Side-chain swaps in an antibody Fv modelled against a putative pterin-4-alpha-carbinolamine dehydratase

The starting design was an antibody Fv set against several strands, a helix and the adjoining loops of a putative pterin-4-alpha-carbinolamine dehydratase from Anaerolinea thermolimosa. All structures and binding effects were computed, not measured, and may be mistaken.

Target sequence: MPDLHLMKCVPCHGQVLPLTRDEITSLLPQVGTWNLVEERGELRLQRRVKTSGFRGAIKLANQIAEIAEQEDHHPSMLVEYGWLTITWWTHAIGGLHKNDFIMAAKTDQLIEDLR

Starting design: VH: QVQLVQSGAEVKKPGSSVKVSCKASGGSLSKHAVSWVRQAPGQGLEWMGWIIPKYGITNYAQKFQGRVIITADESSNTAYMELNSLKSEDTAVYYCAKPIPDGDEPNLLGGPYGLGIWGQGTMVTVSS VL: DIVLTQTPLSLPVSLGDQASISCRSSQSLLHDNGNTYLHWYLQKPGQSPKLLIYKVSNRASGVPDRFSGSGSGTDFTLKISRVEAEDLGVYFCSQSSFAKEPTFGAGTKLELK

Predicted complex (target, then binder):
Amino acid sequence: MPDLHLMKCVPCHGQVLPLTRDEITSLLPQVGTWNLVEERGELRLQRRVKTSGFRGAIKLANQIAEIAEQEDHHPSMLVEYGWLTITWWTHAIGGLHKNDFIMAAKTDQLIEDLR
Amino acid sequence: QVQLVQSGAEVKKPGSSVKVSCKASGGSLSKHAVSWVRQAPGQGLEWMGWIIPKYGITNYAQKFQGRVIITADESSNTAYMELNSLKSEDTAVYYCAKPIPDGDEPNLLGGPYGLGIWGQGTMVTVSS
Amino acid sequence: DIVLTQTPLSLPVSLGDQASISCRSSQSLLHDNGNTYLHWYLQKPGQSPKLLIYKVSNRASGVPDRFSGSGSGTDFTLKISRVEAEDLGVYFCSQSSFAKEPTFGAGTKLELK
């Protein structure tokens, strides 16, 4: 089973169905640092990370933006003093796609490499 | 105000299966996780797994992987735990439990608040 | 797996005593999100466990203020400032983490001398 952080995102259009419960169940252990949240009836992967002040949160957000642009798959991010909250989901399908798990795993790797 | 009411005690033979029910009343089982925890006589507590009822997403303890099936039926407001290939060491009280998150809490595990609501327990005895 | 080691396993007290129960984790429970998911439960004979403290130091609803939790990293303590008869039973610490399976300590029996 390939590590998610090594995979590439694929284009996702609105005709693609969200992941099934069995697919999510199988992928979730690889992104165990992430919370499974529901917002506006849609599943999302969310992680809140402690950072070095406000500038540290901005710096981390910019680094995540780089991988988001490389993979053409983008999160929402909330920057606060000393914290960054990152949320992955696929807007086009109103839920979770394998891309969201791939990006969560890449985000984890990025955070781990910066330590 | 949510209460969890479990099915009655069961006596089983080795090699058989048991399915314990956990019905919510005074509120919905809904989207926040329900955990199953067991306690052998005179022993401590052992987490078996959880289910997010609305989505059917599960997580099983490695010890029980392959033997446990946790399901939920939203129409009956009931979660179920089935344990297969029973052995004498499976003799225990089986509890369902859930956190007490705000009803609108977006984290489906309730922001890991601990297990604030417990069923009354179901004694399962496995004897040859 | 994260192992939680409770001490003592048995704690005899007189009513009115202060009681202190230790829980030590095999690895740090501090998440980089700033939370520590360590909880305390009381189980009285013949009853289901009851949540006392969640996330180290937060009292669950209806839990008297004589119960307090503290600690960080790997070392955690539950204190009862003045033991009452209703406090007798077995206390469990527990950790919950999305990354690892939840685990429980072996329990500490609080009992009368």
């Amino acid at each position: 089973m390939p590590d998610l952080h090594l995979m590439k995102c694929v284009p996702c259009h609105g005709q693609v169905l969200p992941l099934t419960r069995d697919e999510i169940t199988s992928l979730l252990p690889q992104v165990g640092t992430w919370n499974l949240v529901e917002e506006r009836g849609e599943l999302r992967l969310q992680r809140r990370v402690k950072t070095s002040g406000f500038r540290g949160a901005i710096k981390l957000a910019n680094q995540i933006a780089e991988i988001a642009e490389q993979e053409d798959h983008h999160p929402s991010m909330l920057v606060e003093y000393g914290w960054l909250t990152i949320t992955w989901w696929t807007h086009a399908i109103g839920g979770l796609h394998k891309n969201d798990f791939i990006m969560a795993a890449k985000t984890d790797q990025l955070i781990e490499d910066l330590r | 105000q949510v209460q969890l009411v479990q099915s009655g005690a069961e006596v089983k033979k080795p090699g058989s299966s048991v399915k314990v029910s956990c019905k919510a009343s005074g509120g919905s089982l809904s989207k926040h996780a329900v955990s199953w925890v067991r306690q052998a006589p005179g022993q401590g507590l052992e987490w078996m797994g959880w289910i997010i009822p609305k989505y059917g997403i599960t997580n099983y303890a490695q010890k029980f992987q392959g033997r446990v099936i946790i399901t939920a039926d939203e129409s009956s407001n009931t979660a179920y735990m089935e344990l297969n290939s029973l052995k004498s060491e499976d003799t225990a009280v089986y509890y369902c439990a859930k956190p007490i998150p705000d009803g609108d809490e977006p984290n489906l595990l309730g922001g890991p608040y601990g297990l604030g609501i417990w069923g009354q327990g179901t004694m399962v005895t496995v004897s040859s | 797996d994260i192992v939680l080691t409770q001490t003592p396993l048995s704690l005899p007290v007189s009513l009115g005593d202060q009681a202190s129960i230790s829980c030590r984790s095999s690895q740090s429970l501090l998440h980089d999100n700033g939370n520590t998911y360590l909880h305390w439960y009381l189980q009285k004979p013949g009853q289901s466990p009851k949540l006392l403290i969640y996330k180290v130091s937060n009292r669950a609803s209806g839990v008297p203020d004589r119960f307090s939790g503290s600690g960080s990293g790997t070392d955690f303590t539950l204190k009862i400032s003045r033991v009452e008869a209703e406090d007798l039973g077995v206390y469990f610490c527990s950790q919950s983490s999305f990354a690892k399976e939840p685990t429980f300590g072996a329990g500490t029996k609080l009992e009368l001398k």

Numbering is sequential along each chain. Antibody residues are marked heavy or light, and all others belong to the target.

Heavy Lys31 and heavy Lys54 formed salt bridges with Glu38, while heavy Tyr55 hydrogen-bonded to it and lay against Leu43. Heavy Ile57 and heavy Thr58 met the helix, and heavy Leu108 in CDR-H3 paired its backbone with that of Leu36. Light Asp32 formed salt bridges with Arg47 and Arg115.

Step 1. The call for heavy K31P/Y55L with light N33Y was that predicted binding went sharply down. Heavy Lys31 and heavy Tyr55 had both held Glu38, and light Asn33 had rested on Arg48. The variant could not be placed reliably, so its contacts were unknown. Removing a charge and a hydroxyl beside the glutamate may have contributed.

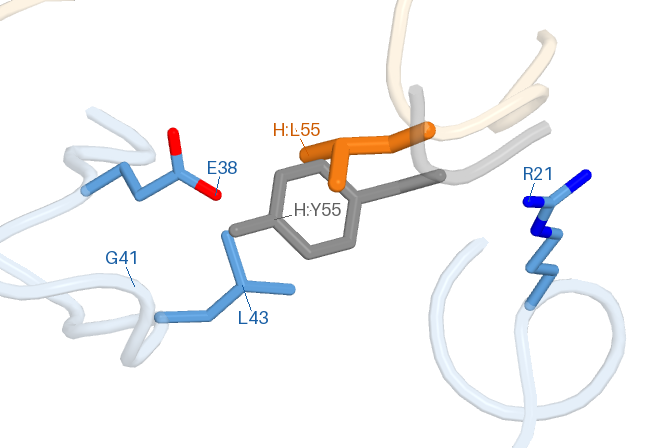
Heavy Y55L, with the old side chain gray, the new one orange, and target Arg21, Glu38 and Leu43 blue. Each close-up shows one of several predicted models, with close polar atoms joined by dashes; the discussion ignores those that don't recur across predictions.

Step 2. The predicted binding call for heavy I52H/I57V/L108A against the target was a large loss. Heavy Ile57 had leaned on Arg21 and Ile24, heavy Leu108 had covered Leu36 through Glu38, and heavy Ile52 had grazed Leu36. No dependable pose emerged, but all three swaps reduced nonpolar surface, a plausible cause.

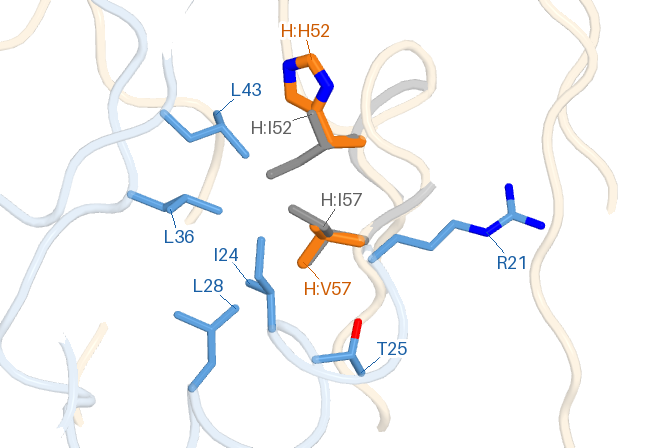
Heavy I52H/I57V near target Arg21, Ile24 and Leu36.

Step 3. The computed change in binding for heavy Y55F/N107Q with light N33R was essentially none, and the starting design was retained. Heavy Phe55 still covered Glu38 and Leu43 but lacked the hydrogen bond. Heavy Gln107 met Val37 in place of Asn35, and light Arg33 added a backbone hydrogen bond to Arg48. The backbone pairing with Leu36 passed from heavy Leu108 to heavy Leu109, and heavy Pro106 lost its bond to Glu38. The tyrosine hydroxyl seemed dispensable, although gains elsewhere could have hidden its cost.

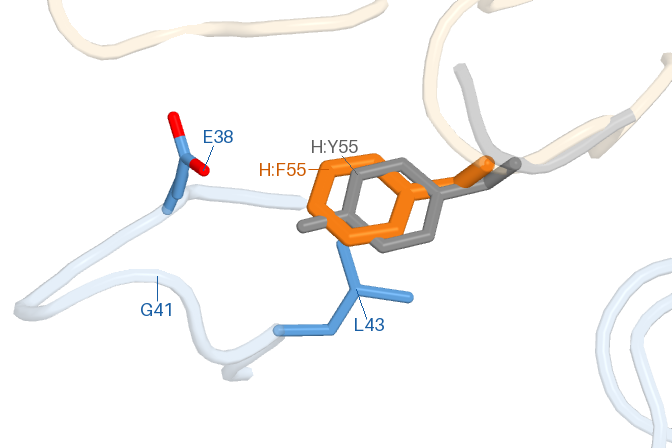
Heavy Y55F beside target Glu38, Gly41 and Leu43.

Step 4. For light A99I, the call was that predicted binding went up, and this variant became the working design. The alanine had made a backbone hydrogen bond with Gly32. The isoleucine instead nestled against Leu28, Val31 and Gly32, while heavy Ile57 reached Leu36 and light Lys100 reached Gly32. A larger aliphatic side chain probably suited this nonpolar patch at the end of the helix.

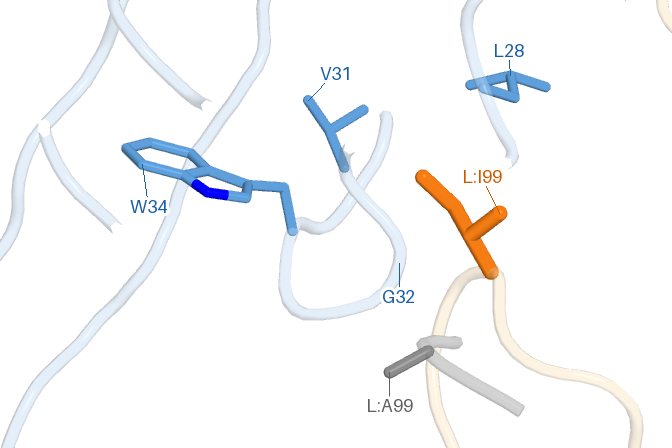
Light A99I among target Leu28, Val31 and Gly32, with the old binder laid onto the new pose.

Step 5. The modelled binding call for heavy I57Y/T58R with light G34F was a large loss. Heavy Ile57 had fitted against Arg21, Ile24 and Leu36, the heavy Thr58 backbone had bonded to Thr25, and light Gly34 had just reached Trp83. The variant had no trustworthy placement. Each swap added bulk, so crowding was one possible reason.

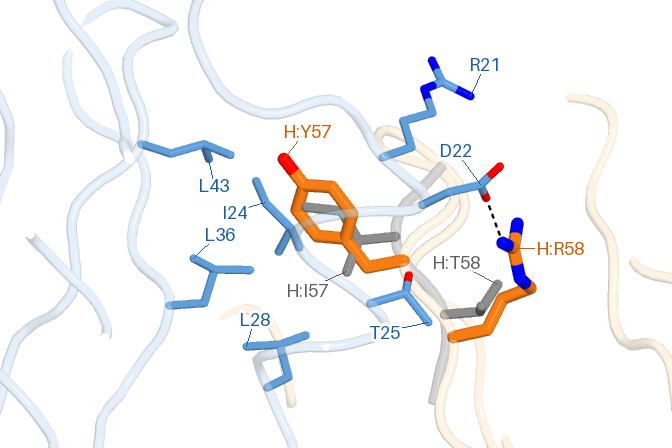
Heavy I57Y/T58R near target Arg21, Ile24, Thr25 and Leu36.

Step 6. The predicted change in binding for light H31L/F98Q/K100T was a decrease. Light Phe98 had lain against Trp34 and Asn35, whereas the glutamine found no lasting partner. Light Thr100 only brushed Gly32, where the lysine had packed, and light position 31 made no stable contact in either form. Leu28 exchanged light Ile99 for heavy Trp50. The missing aromatic packing was a likely contributor, though it was not tested alone.

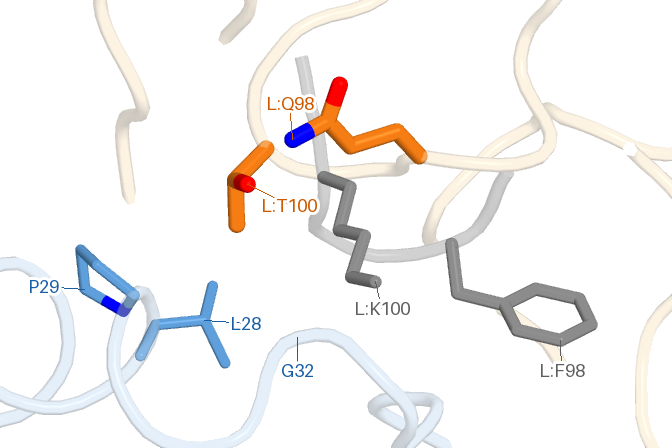
Light F98Q/K100T near target Leu28, Pro29 and Gly32, with the old binder laid onto the new pose.

Step 7. The call for heavy K31R/Y55L/L108V put expected binding far down. Heavy Arg31 preserved the salt bridge with Glu38. Heavy Leu55 kept Leu43 and gained a backbone bond to Arg21, but let go of Glu38. Heavy Val108 touched Asn35, without the leucine's backbone pairing or its packing from Leu36 through Glu38. Thinner coverage of this strand may have explained the result.

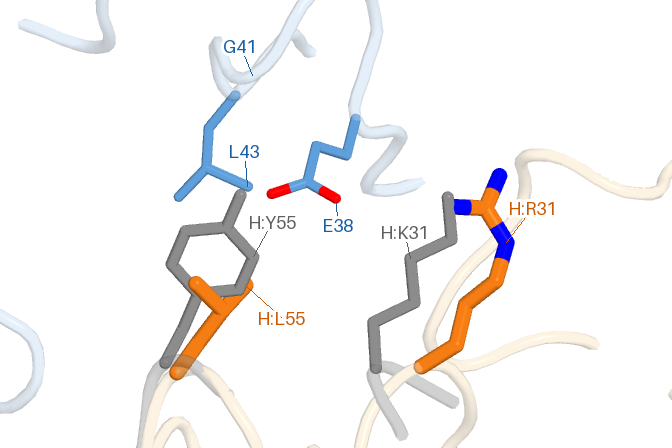
Heavy K31R/Y55L beside target Glu38, Gly41 and Leu43.

Step 8. The computed binding call for heavy E105Y/L108E/G110N was a gain, and all three swaps joined the working design. Heavy positions 105 and 110 had lacked stable contacts. Now heavy Tyr105 lay against Arg48, and heavy Asn110 hydrogen-bonded to Asn35 and the Leu36 backbone. Heavy Glu108 rested on Asn35, giving up the leucine's contacts. Light Ile99 shifted from Leu28 to Thr33, and its neighbours lost some packing. An aromatic ring suits an arginine, and an amide can satisfy an exposed strand backbone, so either could have helped.

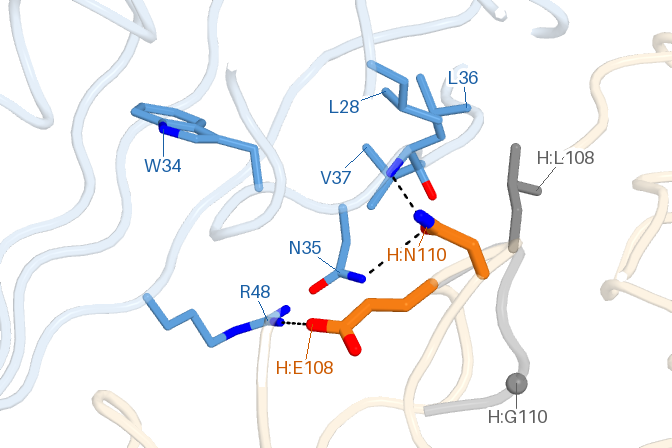
Heavy L108E/G110N near target Asn35, Leu36 and Arg48, with the old binder laid onto the new pose.

Step 9. The modelled change in binding for heavy K54Y/N107A was a decrease. Heavy Tyr54 only skimmed Glu38, where the lysine had formed a salt bridge. Heavy position 107 was marginal before and after, which made the lost charge pair the likelier cause.

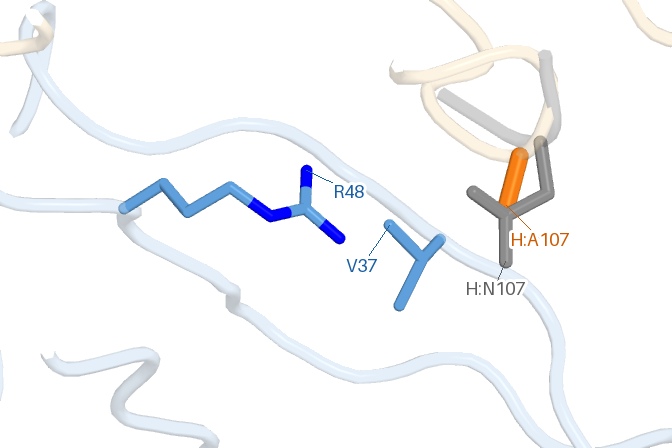
Heavy N107A near target Val37 and Arg48.

Step 10. For heavy K54Y/Y55N, the call was that predicted binding fell steeply. This time heavy Tyr54 packed against Glu38 and hydrogen-bonded to it, but the salt bridge was again absent. Heavy Asn55 lost the tyrosine's hold on Glu38 and scarcely reached Arg21 and Leu43. A ring at heavy position 54 apparently could not replace both the charge and the neighbouring ring.

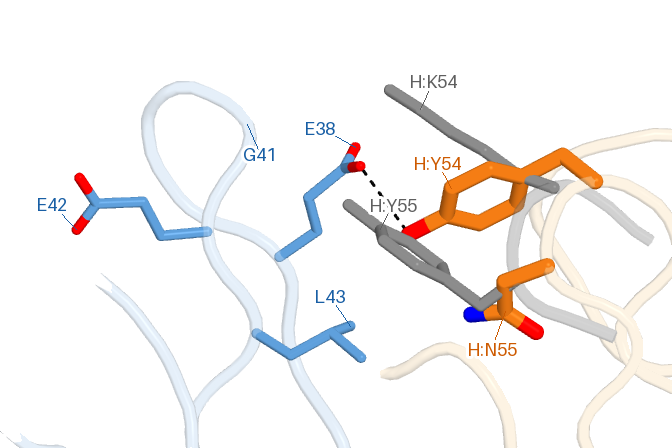
Heavy K54Y/Y55N beside target Glu38, Glu42 and Leu43.

Step 11. The predicted binding call for heavy E108N/L109A with light D32I was a large loss. In the working design, heavy Leu109 paired with the Leu36 backbone and covered Leu36 through Glu38, whereas the alanine held only Leu36. Light Ile32 kept the backbone bond with Lys50 but traded salt bridges with Arg47 and Arg115 for packing against Arg47. Heavy Asn108 gained a hydrogen bond to Asn35 as heavy Asn110 lost one. Reduced packing and the removal of two acids from an arginine-rich interface could both have mattered.

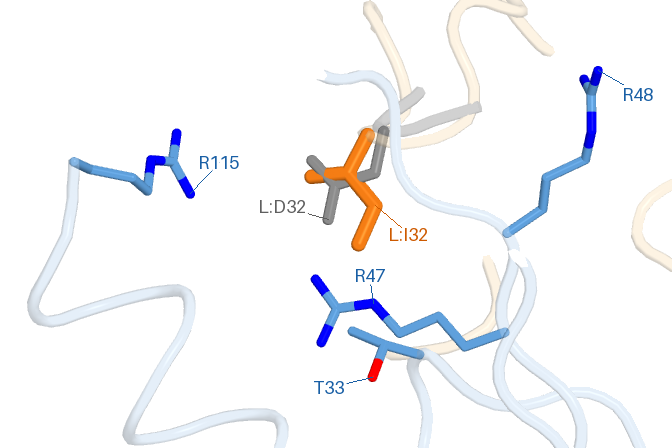
Light D32I near target Arg47, Arg48 and Arg115.

Step 12. The computed change in binding for light D32S/N33D was an increase, and the pair entered the working design. Light Ser32 gave up both salt bridges but hydrogen-bonded to Arg47 and kept the backbone bond with Lys50. Light Asn33 had by then only grazed Arg48 and Trp83, whereas the aspartate packed and formed a salt bridge with Arg48 and made a backbone hydrogen bond to Trp83. Heavy Leu109 lost Glu38, and heavy Asn110 lost a bond to Asn35. The acid seemed better placed one position along.

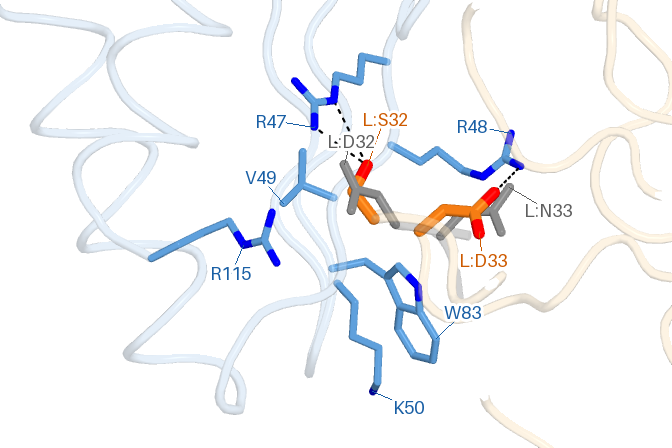
Light D32S/N33D among target Arg47, Arg48, Lys50 and Trp83.

Step 13. The call for heavy G111L put modelled binding far down. Glycine and leucine alike only brushed Asn35. Heavy Asn107 and heavy Glu108 gained strand contacts, but light Asp33 lost its salt bridge with Arg48 and its bond to Trp83. Local contacts did not explain the drop, though glycine may have allowed a loop shape that leucine could not adopt.

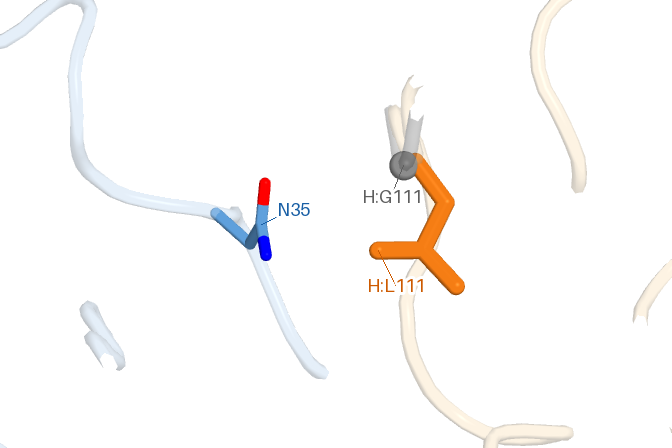
Heavy G111L beside target Asn35.

Step 14. The expected binding call for light Y37R was a large loss. The tyrosine had lightly touched Arg48, and the arginine made no lasting contact. Despite several new contacts elsewhere, light Asp33 lost its bonds to Arg48 and Trp83 here too. A positive charge near Arg48, or the absence of a supporting ring, may have unsettled that arrangement.

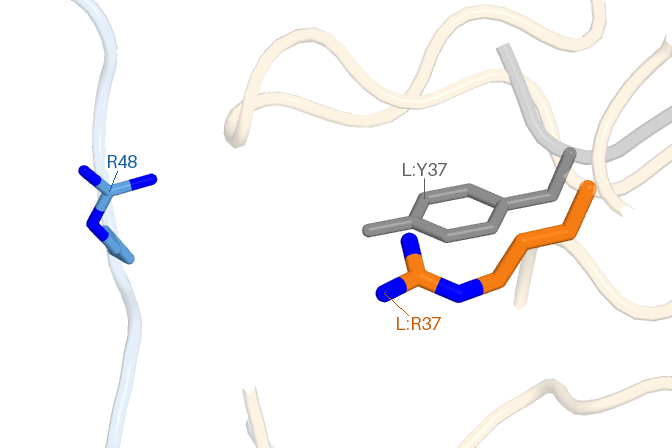
Light Y37R beside target Arg48.

Step 15. The predicted change in binding for heavy G56Y/Y105S was a large decrease. Heavy Tyr56 settled against Arg21, which the glycine had hardly reached, and heavy Asn107 gained a backbone bond with Glu38. Heavy Ser105, however, lost the ring's contact with Arg48, and the light Asp33 salt bridge also disappeared. A looser hold on Arg48 was a plausible cause, although replacing the glycine could also have strained CDR-H2.

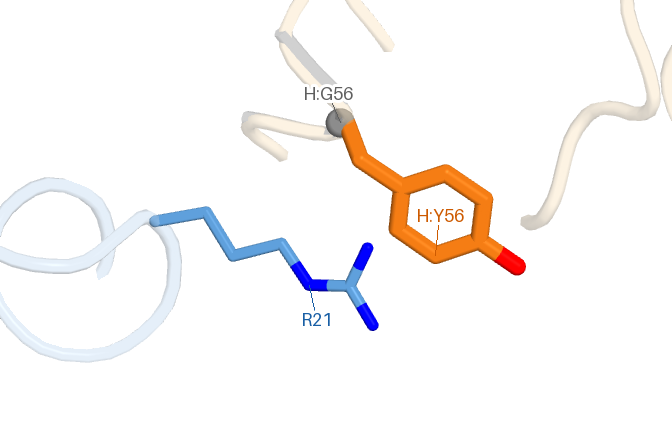
Heavy G56Y beside target Arg21.

The best design was the working design from step 12, carrying heavy E105Y/L108E/G110N and light D32S/N33D/A99I. Its interface was modelled with confidence, and it was predicted to bind far better than the start.

Final design: VH: QVQLVQSGAEVKKPGSSVKVSCKASGGSLSKHAVSWVRQAPGQGLEWMGWIIPKYGITNYAQKFQGRVIITADESSNTAYMELNSLKSEDTAVYYCAKPIPDGDYPNELNGPYGLGIWGQGTMVTVSS VL: DIVLTQTPLSLPVSLGDQASISCRSSQSLLHSDGNTYLHWYLQKPGQSPKLLIYKVSNRASGVPDRFSGSGSGTDFTLKISRVEAEDLGVYFCSQSSFIKEPTFGAGTKLELK

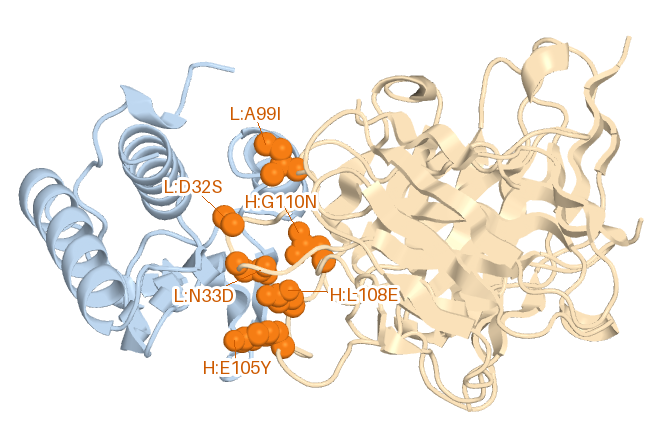
The final complex, with the target pale blue, the binder pale orange, and side chains that differ from the start as orange spheres.

Taken together, the predictions favored a binder that held two charged target residues, Glu38 and Arg48. At Glu38 they favored positive charges at heavy positions 31 and 54, with an aromatic ring at heavy 55 that also covered Leu43. At Arg48 they favored a ring at heavy 105 and acids at heavy 108 and light 33, both of which formed salt bridges in the final model. A small polar residue at light 32 served Arg47 alongside. Heavy Leu109 and heavy Asn110 supplied packing and hydrogen bonds along the strand at Leu36, while isoleucines at heavy 57 and light 99 covered the helix and the Gly32 loop.

The predictions disfavored leucine in place of heavy Gly111 and arginine in place of light Tyr37, although both original residues hardly touched the target. Less certainly, because those swaps came in groups, they argued against removing the charge at heavy 54, losing the rings at heavy 55, heavy 105 or light 98, shortening the leucine on the strand, or adding bulk against the helix.